Designing a nanobody against a DUF5615 family PIN-like protein

The target is a DUF5615 family PIN-like protein from Gemmatimonadota, or possibly one domain of it.

Target sequence: MLLDESVPHDLVLHLSGFDVATVQGLGWAGMKNGVLLRMTRDAGFHILVTVDRRMEYQQNIPQSGLALVVLLARSTRLPDLLPLVPALLTALAQARVGEISHVAA

The binder is a nanobody (VHH) of 121 residues.

Starting sequence: QVQLVESGGGLVQAGGSLRLSCAASGFTSSIYSMRWYRQAPGKEREWVAAIIVSSSKAYYADSVKGRFTISRDNAKNTVYLQMNSLKPEDTAVYYCNVLVIIGSSSYEDYWGQGTQVTVSA

Folding the sequences together gives this model.
Amino acid sequence: MLLDESVPHDLVLHLSGFDVATVQGLGWAGMKNGVLLRMTRDAGFHILVTVDRRMEYQQNIPQSGLALVVLLARSTRLPDLLPLVPALLTALAQARVGEISHVAA
Amino acid sequence: QVQLVESGGGLVQAGGSLRLSCAASGFTSSIYSMRWYRQAPGKEREWVAAIIVSSSKAYYADSVKGRFTISRDNAKNTVYLQMNSLKPEDTAVYYCNVLVIIGSSSYEDYWGQGTQVTVSA
Repeated sequence: MLLDESVPHDLVLHLSGFDVATVQGLGWAGMKNGVLLRMTRDAGFHILVTVDRRMEYQQNIPQSGLALVVLLARSTRLPDLLPLVPALLTALAQARVGEISHVAA
Repeated sequence: QVQLVESGGGLVQAGGSLRLSCAASGFTSSIYSMRWYRQAPGKEREWVAAIIVSSSKAYYADSVKGRFTISRDNAKNTVYLQMNSLKPEDTAVYYCNVLVIIGSSSYEDYWGQGTQVTVSA
């Protein structure tokens, strides 16, 4: 799976059992959402995790070839994301291409 | 002092091969990924390939998939780009880039000076 630029890198440490890459780590920082979705699918990812709620409004996720997981937290900072981790792990295990999941504490 | 030194560029005929190297030294923080970019005259710099250090997983731009291979030396902070079946449109200055993580949301990247690749028809 791929973590969007908006997701702090250290969240990776809490996602054991998944093969995780980040937008920053691949060198894709600053790409517009439409380009990002196409590159994500073409690189062989199936799941994109984001805190950017606008992604689902601006993009055709059912036809993207990806599952989108949207983290709904008070802020994008790691301490506000950590409480979501149990629900996030469940959503990742159940994620299906073309679907949008919302994860909240 | 952090240094990135690219080598292996040159002139080659279409259909030929080159192997680029990028030796990284002087890093005190963990390297997260090593990447290749290229910039043709009059064009914006474009991403070519990346390798994630911890997993050794490689990723490629569509324009180079099946022709280019990124790899690392297991014992060194050296990244390679094997370029096969070269085309004139691959002509560019190729840049090595290294990303280090310095905090939960803090990153630094470093650029080499570039190596010229020229593919003649």

The site on the target centres on helical residues Q24, G25 and L26 and the loop residues G27 and W28 that follow. Around them lie H9, the acidic D10, D19 and D42, and the nonpolar A21, M39, A43 and F45. Numbering runs sequentially along each chain and follows no antibody scheme.

All structures and binding outcomes here are computed predictions rather than measurements. Each step is compared with the baseline, the best design so far, which begins as the starting sequence. Substitutions are always in the binder.

1. Q: What does Y59F together with S104G do to predicted binding? A: It weakens it greatly, and the baseline stays. In the baseline, Y59 in CDR2 rests against target L26 and F45, while S104 in CDR3 lies against target D10 and shares a backbone hydrogen bond with H9. The variant cannot be placed reliably on the target. Losing the tyrosine hydroxyl or loosening CDR3 with glycine could be responsible, but the effects cannot be separated.

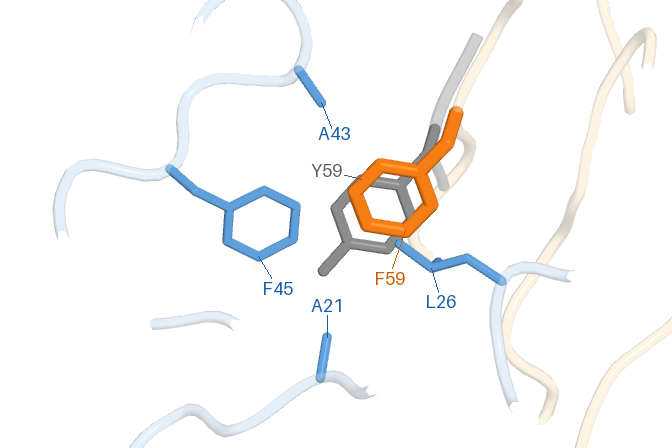
Y59F is shown with target A21, L26, A43 and F45, with the old side chain gray, the new one orange and target residues blue. The close-ups each come from a single predicted structure, whose polar contacts are dashed; the text goes by what most predictions agree on, which may be fewer bonds.

2. Q: Is predicted binding enhanced by I101R? A: Yes, it is enhanced, and I101R joins the baseline. The CDR3 isoleucine lies against target H9. Arginine keeps that contact and adds a salt bridge to target D10, the likely source of the gain: its long stem can pack while its charged tip reaches the acid. Elsewhere, binder R35 now meets target L26 and binder I52 meets G25, although binder Y107 loses its hydrogen bond to the H9 backbone.

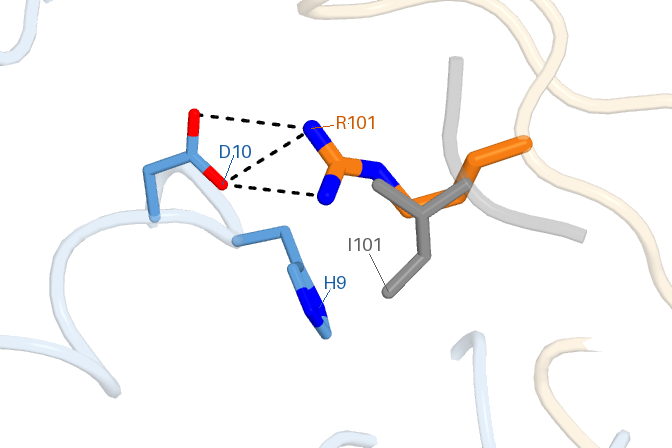
I101R is shown with target H9 and D10.

3. Q: Does the variant with S33R and Y59F retain less predicted affinity than the baseline? A: Yes, far less, and both are dropped. S33 in CDR1 hydrogen-bonds to the backbone of target G25, and binder Y59 covers target A21, L26 and F45. No dependable arrangement emerges for the variant. Arginine may be too large for the serine's place, though Y59F, shared with step 1, is also a suspect.

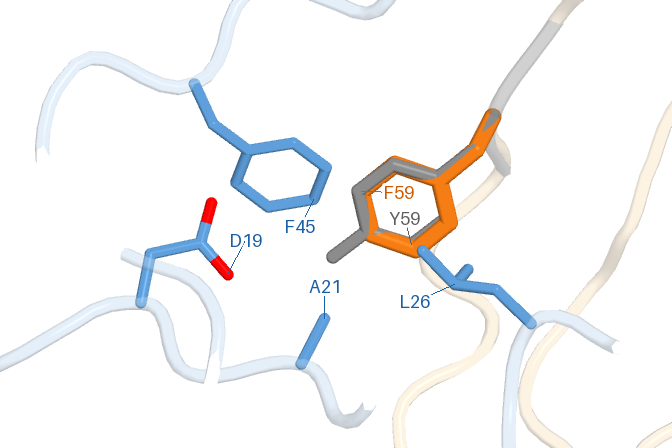
Y59F, laid onto the earlier design's pose, is shown with target D19, A21, L26 and F45.

4. Q: What is the impact of A50G with S104N on modelled binding strength? A: It decreases sharply, so neither is kept. A50 in CDR2 sits against target L26, whereas binder S104 now only grazes target D10. The variant's position is too uncertain to read contacts from. Removing the alanine methyl may leave a gap beside L26, but the asparagine could also contribute.

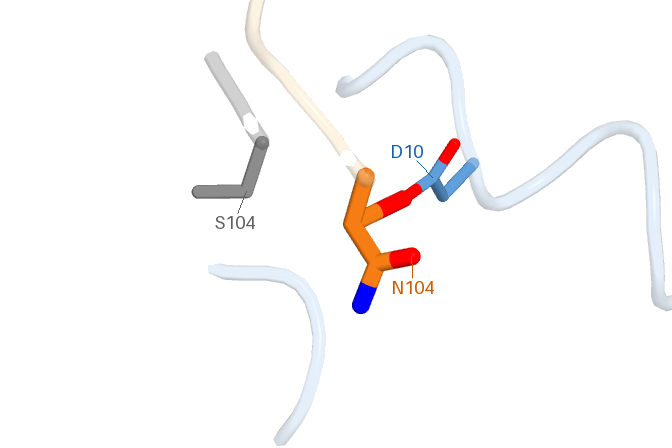
S104N is shown with target D10.

5. Q: Does Y59M with Y107H do anything to predicted binding? A: Yes, it weakens it severely, and the baseline is unchanged. Binder Y59 lies over target A21, L26 and F45, and Y107 in CDR3 lies against target H9 and Q24. With a flexible methionine and a smaller, polar histidine, no convincing complex appears. Both substitutions reduce aromatic surface, which may explain the loss.

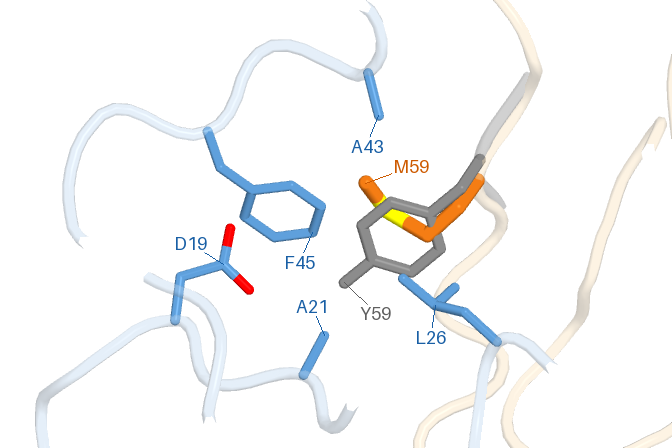
Y59M is shown with target D19, A21, L26, A43 and F45.

6. Q: What do Y32F and Y107F together do to predicted binding? A: They strengthen it, and both enter the baseline. Like the tyrosines before them, F32 in CDR1 contacts target H9 and G25, and F107 in CDR3 contacts target H9 and Q24. Binder Y59 loses touch with target A21. These contacts do not explain the gain. Perhaps the rings settle more easily without hydroxyls that must shed water, but neither substitution can be credited alone.

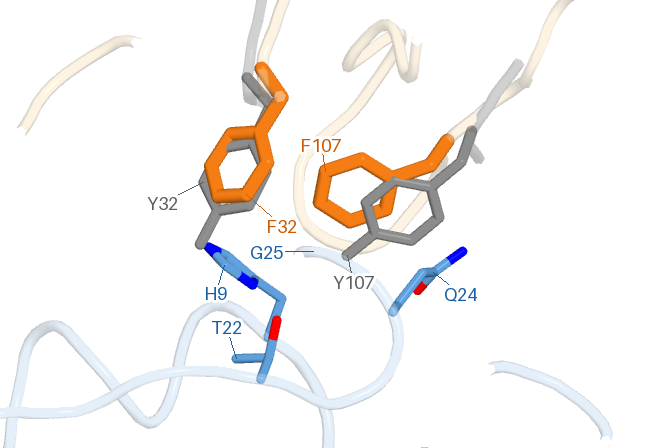
Y32F and Y107F are shown with target H9, T22, Q24 and G25.

7. Q: Is modelled binding enhanced by K57R? A: No, it is essentially unaltered, and the baseline keeps lysine. K57 in CDR2 both leans on target D19 and forms a salt bridge with it. Arginine gives up the packing but preserves the bridge, suggesting that either positive side chain serves.

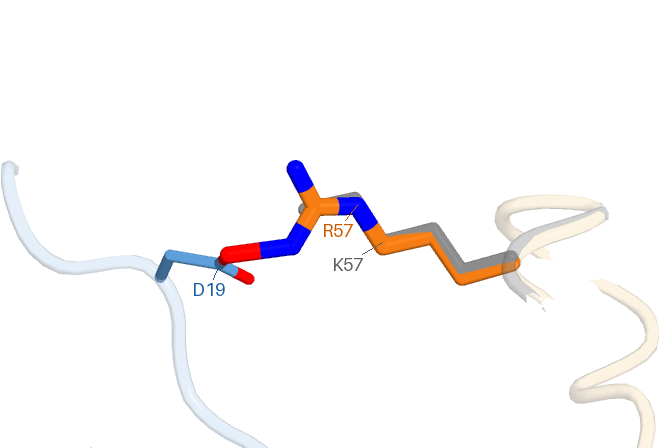
K57R is shown with target D19.

8. Q: Does the variant with K57R and L99G retain less predicted affinity than the baseline? A: No, it holds more, and both are carried forward. Binder R57 keeps the salt bridge to target D19. L99 in CDR3 touches target Q24, whereas glycine makes no lasting contact. Other binder residues gain, however: F32 reaches target Q24, S33 packs against G25, and Y59 hydrogen-bonds to D19. A close approach of like charges, binder D62 and target D42, disappears, as does a hydrogen bond from binder S104 to target D10. Since K57R alone is neutral, removing the leucine's bulk may be what lets its neighbours seat better.

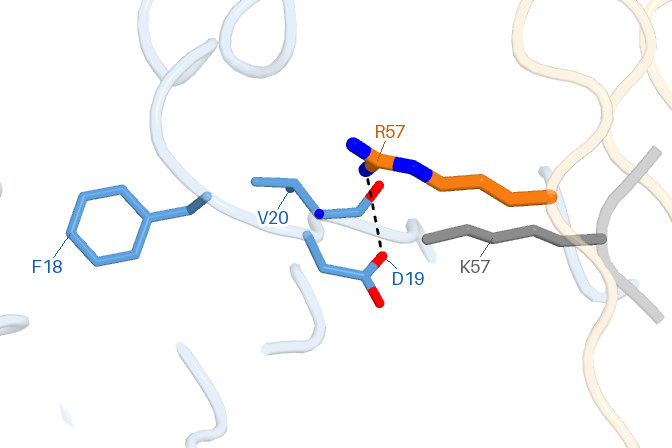
K57R is shown with target F18, D19 and V20.

9. Q: What is the impact of R57K on computed binding strength? A: It is about the same, so R57 stays. Lysine keeps the salt bridge with target D19 and regains its packing there. This variant differs from the step 6 design only by L99G, which points to the glycine as the source of the gain in step 8.

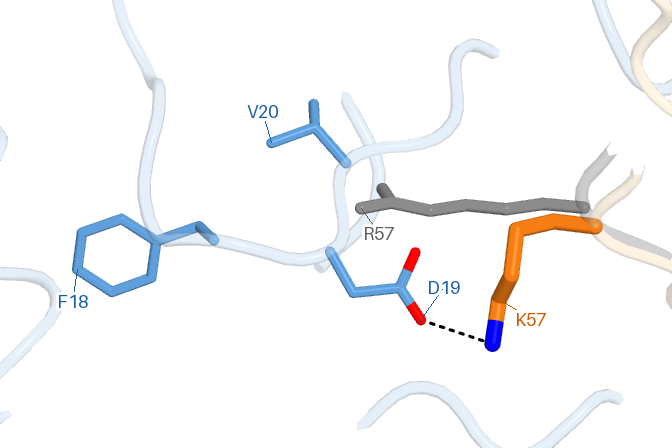
R57K is shown with target F18, D19 and V20.

10. Q: Does S33N do anything to predicted binding? A: Yes, it weakens it greatly, and serine stays. Binder S33 fits against target G25 and hydrogen-bonds to its backbone. With asparagine, the nanobody finds no reliable placement. Asparagine can also form hydrogen bonds, so size or geometry is the likelier problem: a target glycine allows a close approach that may leave room only for a small partner.

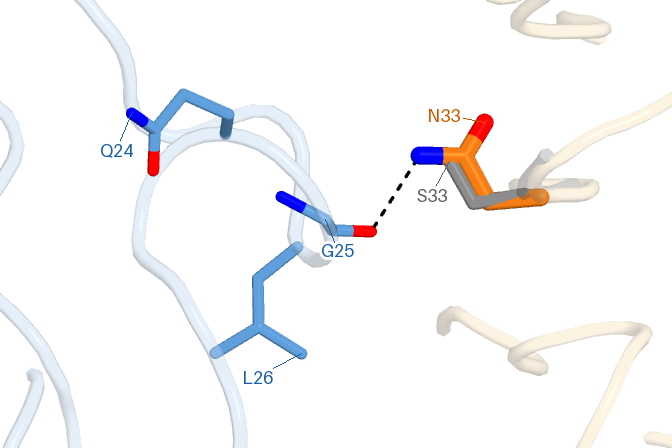
S33N is shown with target Q24, G25 and L26.

11. Q: What does R35N do to modelled binding? A: It weakens it, and arginine stays. R35 in CDR1 hydrogen-bonds to the backbone of target Q24 and G25 and lies along L26. The variant docks differently, with N35 merely brushing target L26, G27, W28 and M31. Asparagine is probably too short to reach the backbone carbonyls that help set the binder's orientation.

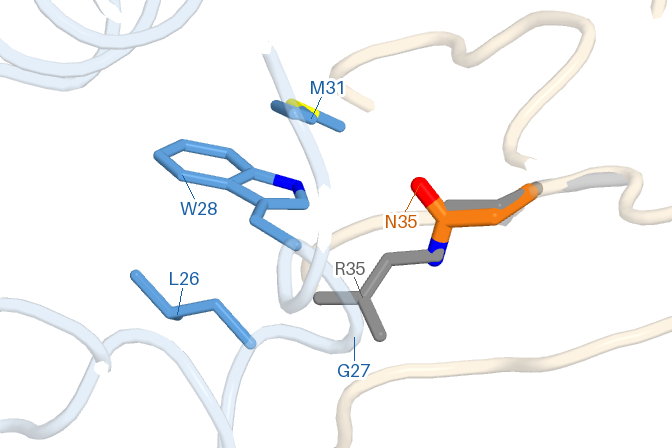
R35N is shown with target L26, G27, W28 and M31, with the old binder laid onto the new pose.

12. Q: Is predicted binding enhanced by F32T with R57H? A: No, it is greatly diminished, and neither is kept. Binder F32 spans target H9, Q24 and G25, and binder R57 pairs with target D19. The variant yields no trustworthy complex. Threonine lacks the ring's breadth and histidine is mostly uncharged at neutral pH, so either change could be costly.

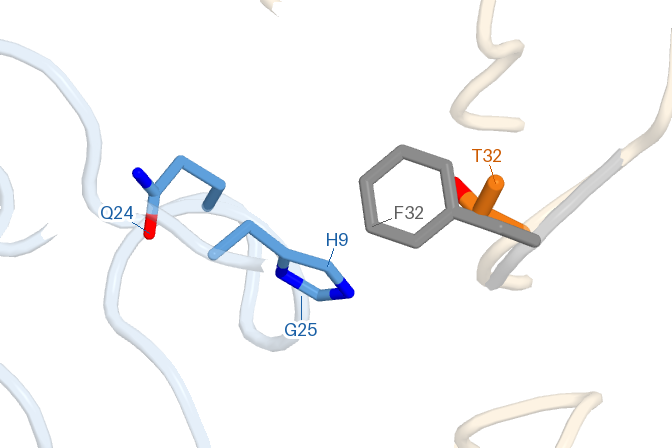
F32T, laid onto the earlier design's pose, is shown with target H9, Q24 and G25.

13. Q: Does the Y59M variant retain less predicted affinity than the baseline? A: Yes, far less, and tyrosine stays. Binder Y59 hydrogen-bonds to target D19 and covers A21, L26 and F45. Methionine keeps only the L26 contact, and binder K65 in the framework loses its hydrogen bond to the backbone of target A43. Hydrophobicity alone seems insufficient where tyrosine offers both a ring for the nonpolar patch and a hydroxyl for the acid beside it.

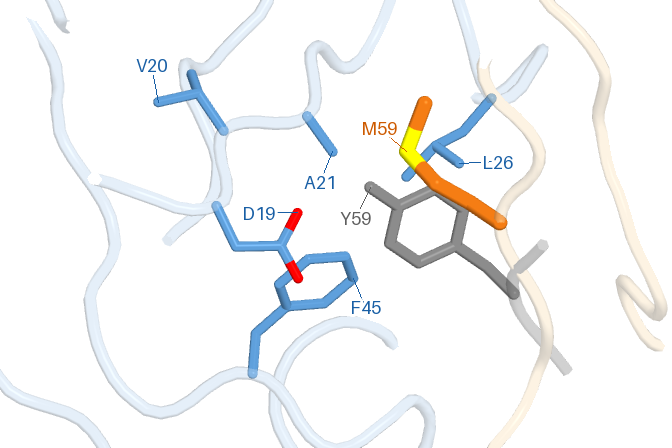
Y59M is shown with target D19, V20, A21, L26 and F45.

14. Q: What is the impact of R101P on computed binding strength? A: It decreases steeply, and the baseline stands. The salt bridge to target D10 goes, and proline makes no stable contact. Binder F32 loses target Q24, binder S33 and I52 lose their packing against G25, and binder D62 again nears the like charge of target D42. New backbone hydrogen bonds from binder S104 to target H9 and D10 do not compensate. Besides removing the charge, proline may reshape CDR3.

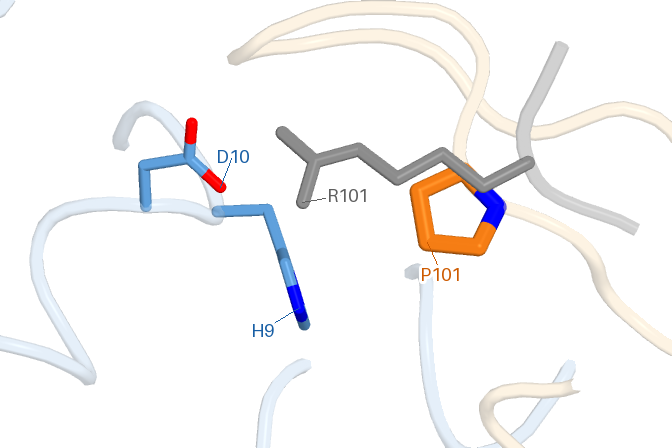
R101P is shown with target H9 and D10.

15. Q: Does S33Q with R35Y do anything to predicted binding? A: Yes, it weakens it greatly, and both are dropped. Binder S33 and R35 together hold the target backbone at Q24 and G25, and their replacements leave the docking unresolved. Glutamine may crowd G25, and tyrosine cannot reproduce arginine's array of hydrogen bond donors. This agrees with steps 10 and 11, though each substitution's share is unknown.

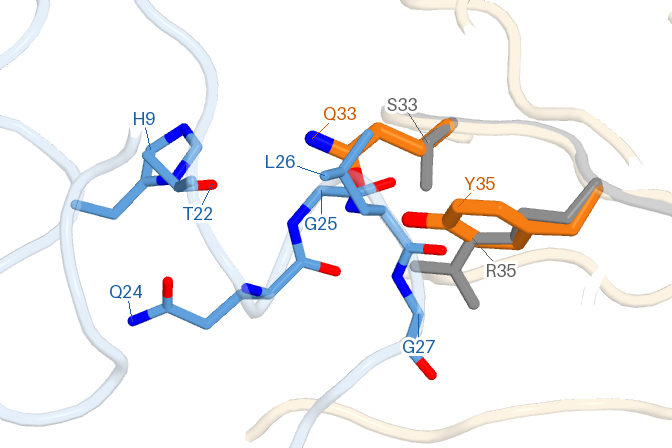
R35Y and S33Q, laid onto the earlier design's pose, are shown with target H9, T22, Q24, G25, L26 and G27.

16. Q: What do R57V and R101L together do to modelled binding? A: They weaken it, and the baseline stays. The salt bridges to target D19 and D10 vanish. Binder V57 has no consistent partner, while L101 rests against target H9. As in step 14, binder F32, S33 and I52 lose packing and binder D62 approaches target D42, although binder F107 gains contact with target G25. Lost charge pairing is a plausible cause, but it cannot be assigned to either position alone.

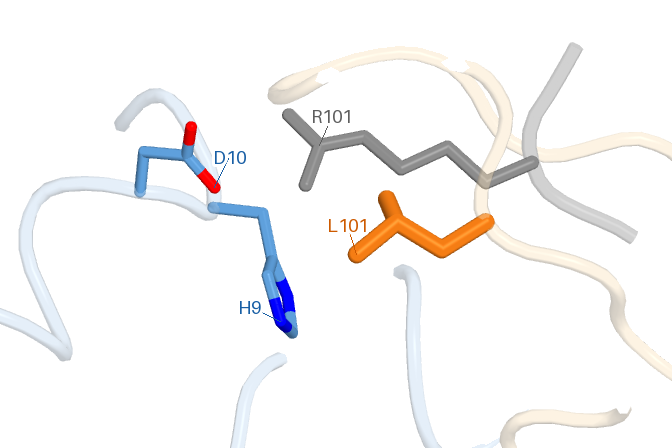
R101L is shown with target H9 and D10.

The best design overall comes from step 8 and carries Y32F, K57R, L99G, I101R and Y107F. It is predicted to bind far better than the starting design, with moderate confidence in its modelled interface.

Final sequence: QVQLVESGGGLVQAGGSLRLSCAASGFTSSIFSMRWYRQAPGKEREWVAAIIVSSSRAYYADSVKGRFTISRDNAKNTVYLQMNSLKPEDTAVYYCNVGVRIGSSSFEDYWGQGTQVTVSA

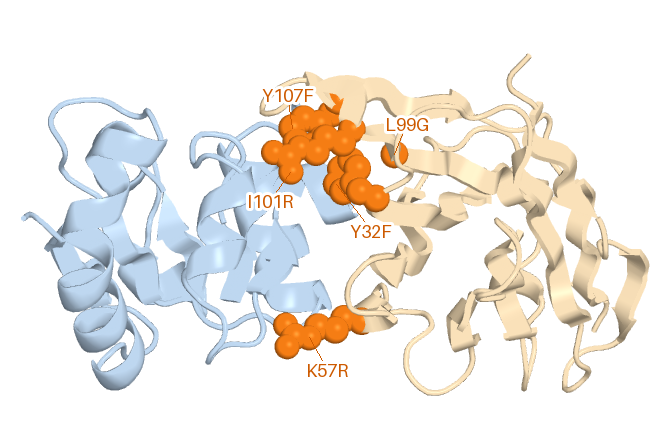
The final complex is shown with the target pale blue, the binder pale orange and side chains that differ from the start as orange spheres.

Against this target, the predictions favor a binder that grips the backbone from Q24 to G27. They prefer a small serine at binder position 33 and a long, hydrogen-bonding arginine at 35, with tyrosine at 59 to cover target A21, L26 and F45 and reach D19. Binder framework residues Y37, W47 and K65 also bond to the target backbone, although no step tests them.

Around this core, the predictions favor phenylalanines at binder positions 32 and 107, taken together, beside target H9 and Q24, and arginine at 101 to pair with target D10. Lysine and arginine serve about equally at binder position 57, opposite target D19, and glycine at 99 appears to make room for a closer fit. They disfavor enlarging binder S33, shortening R35, exchanging Y59 for methionine, placing proline at 101, and removing the positive charges at 57 and 101 together.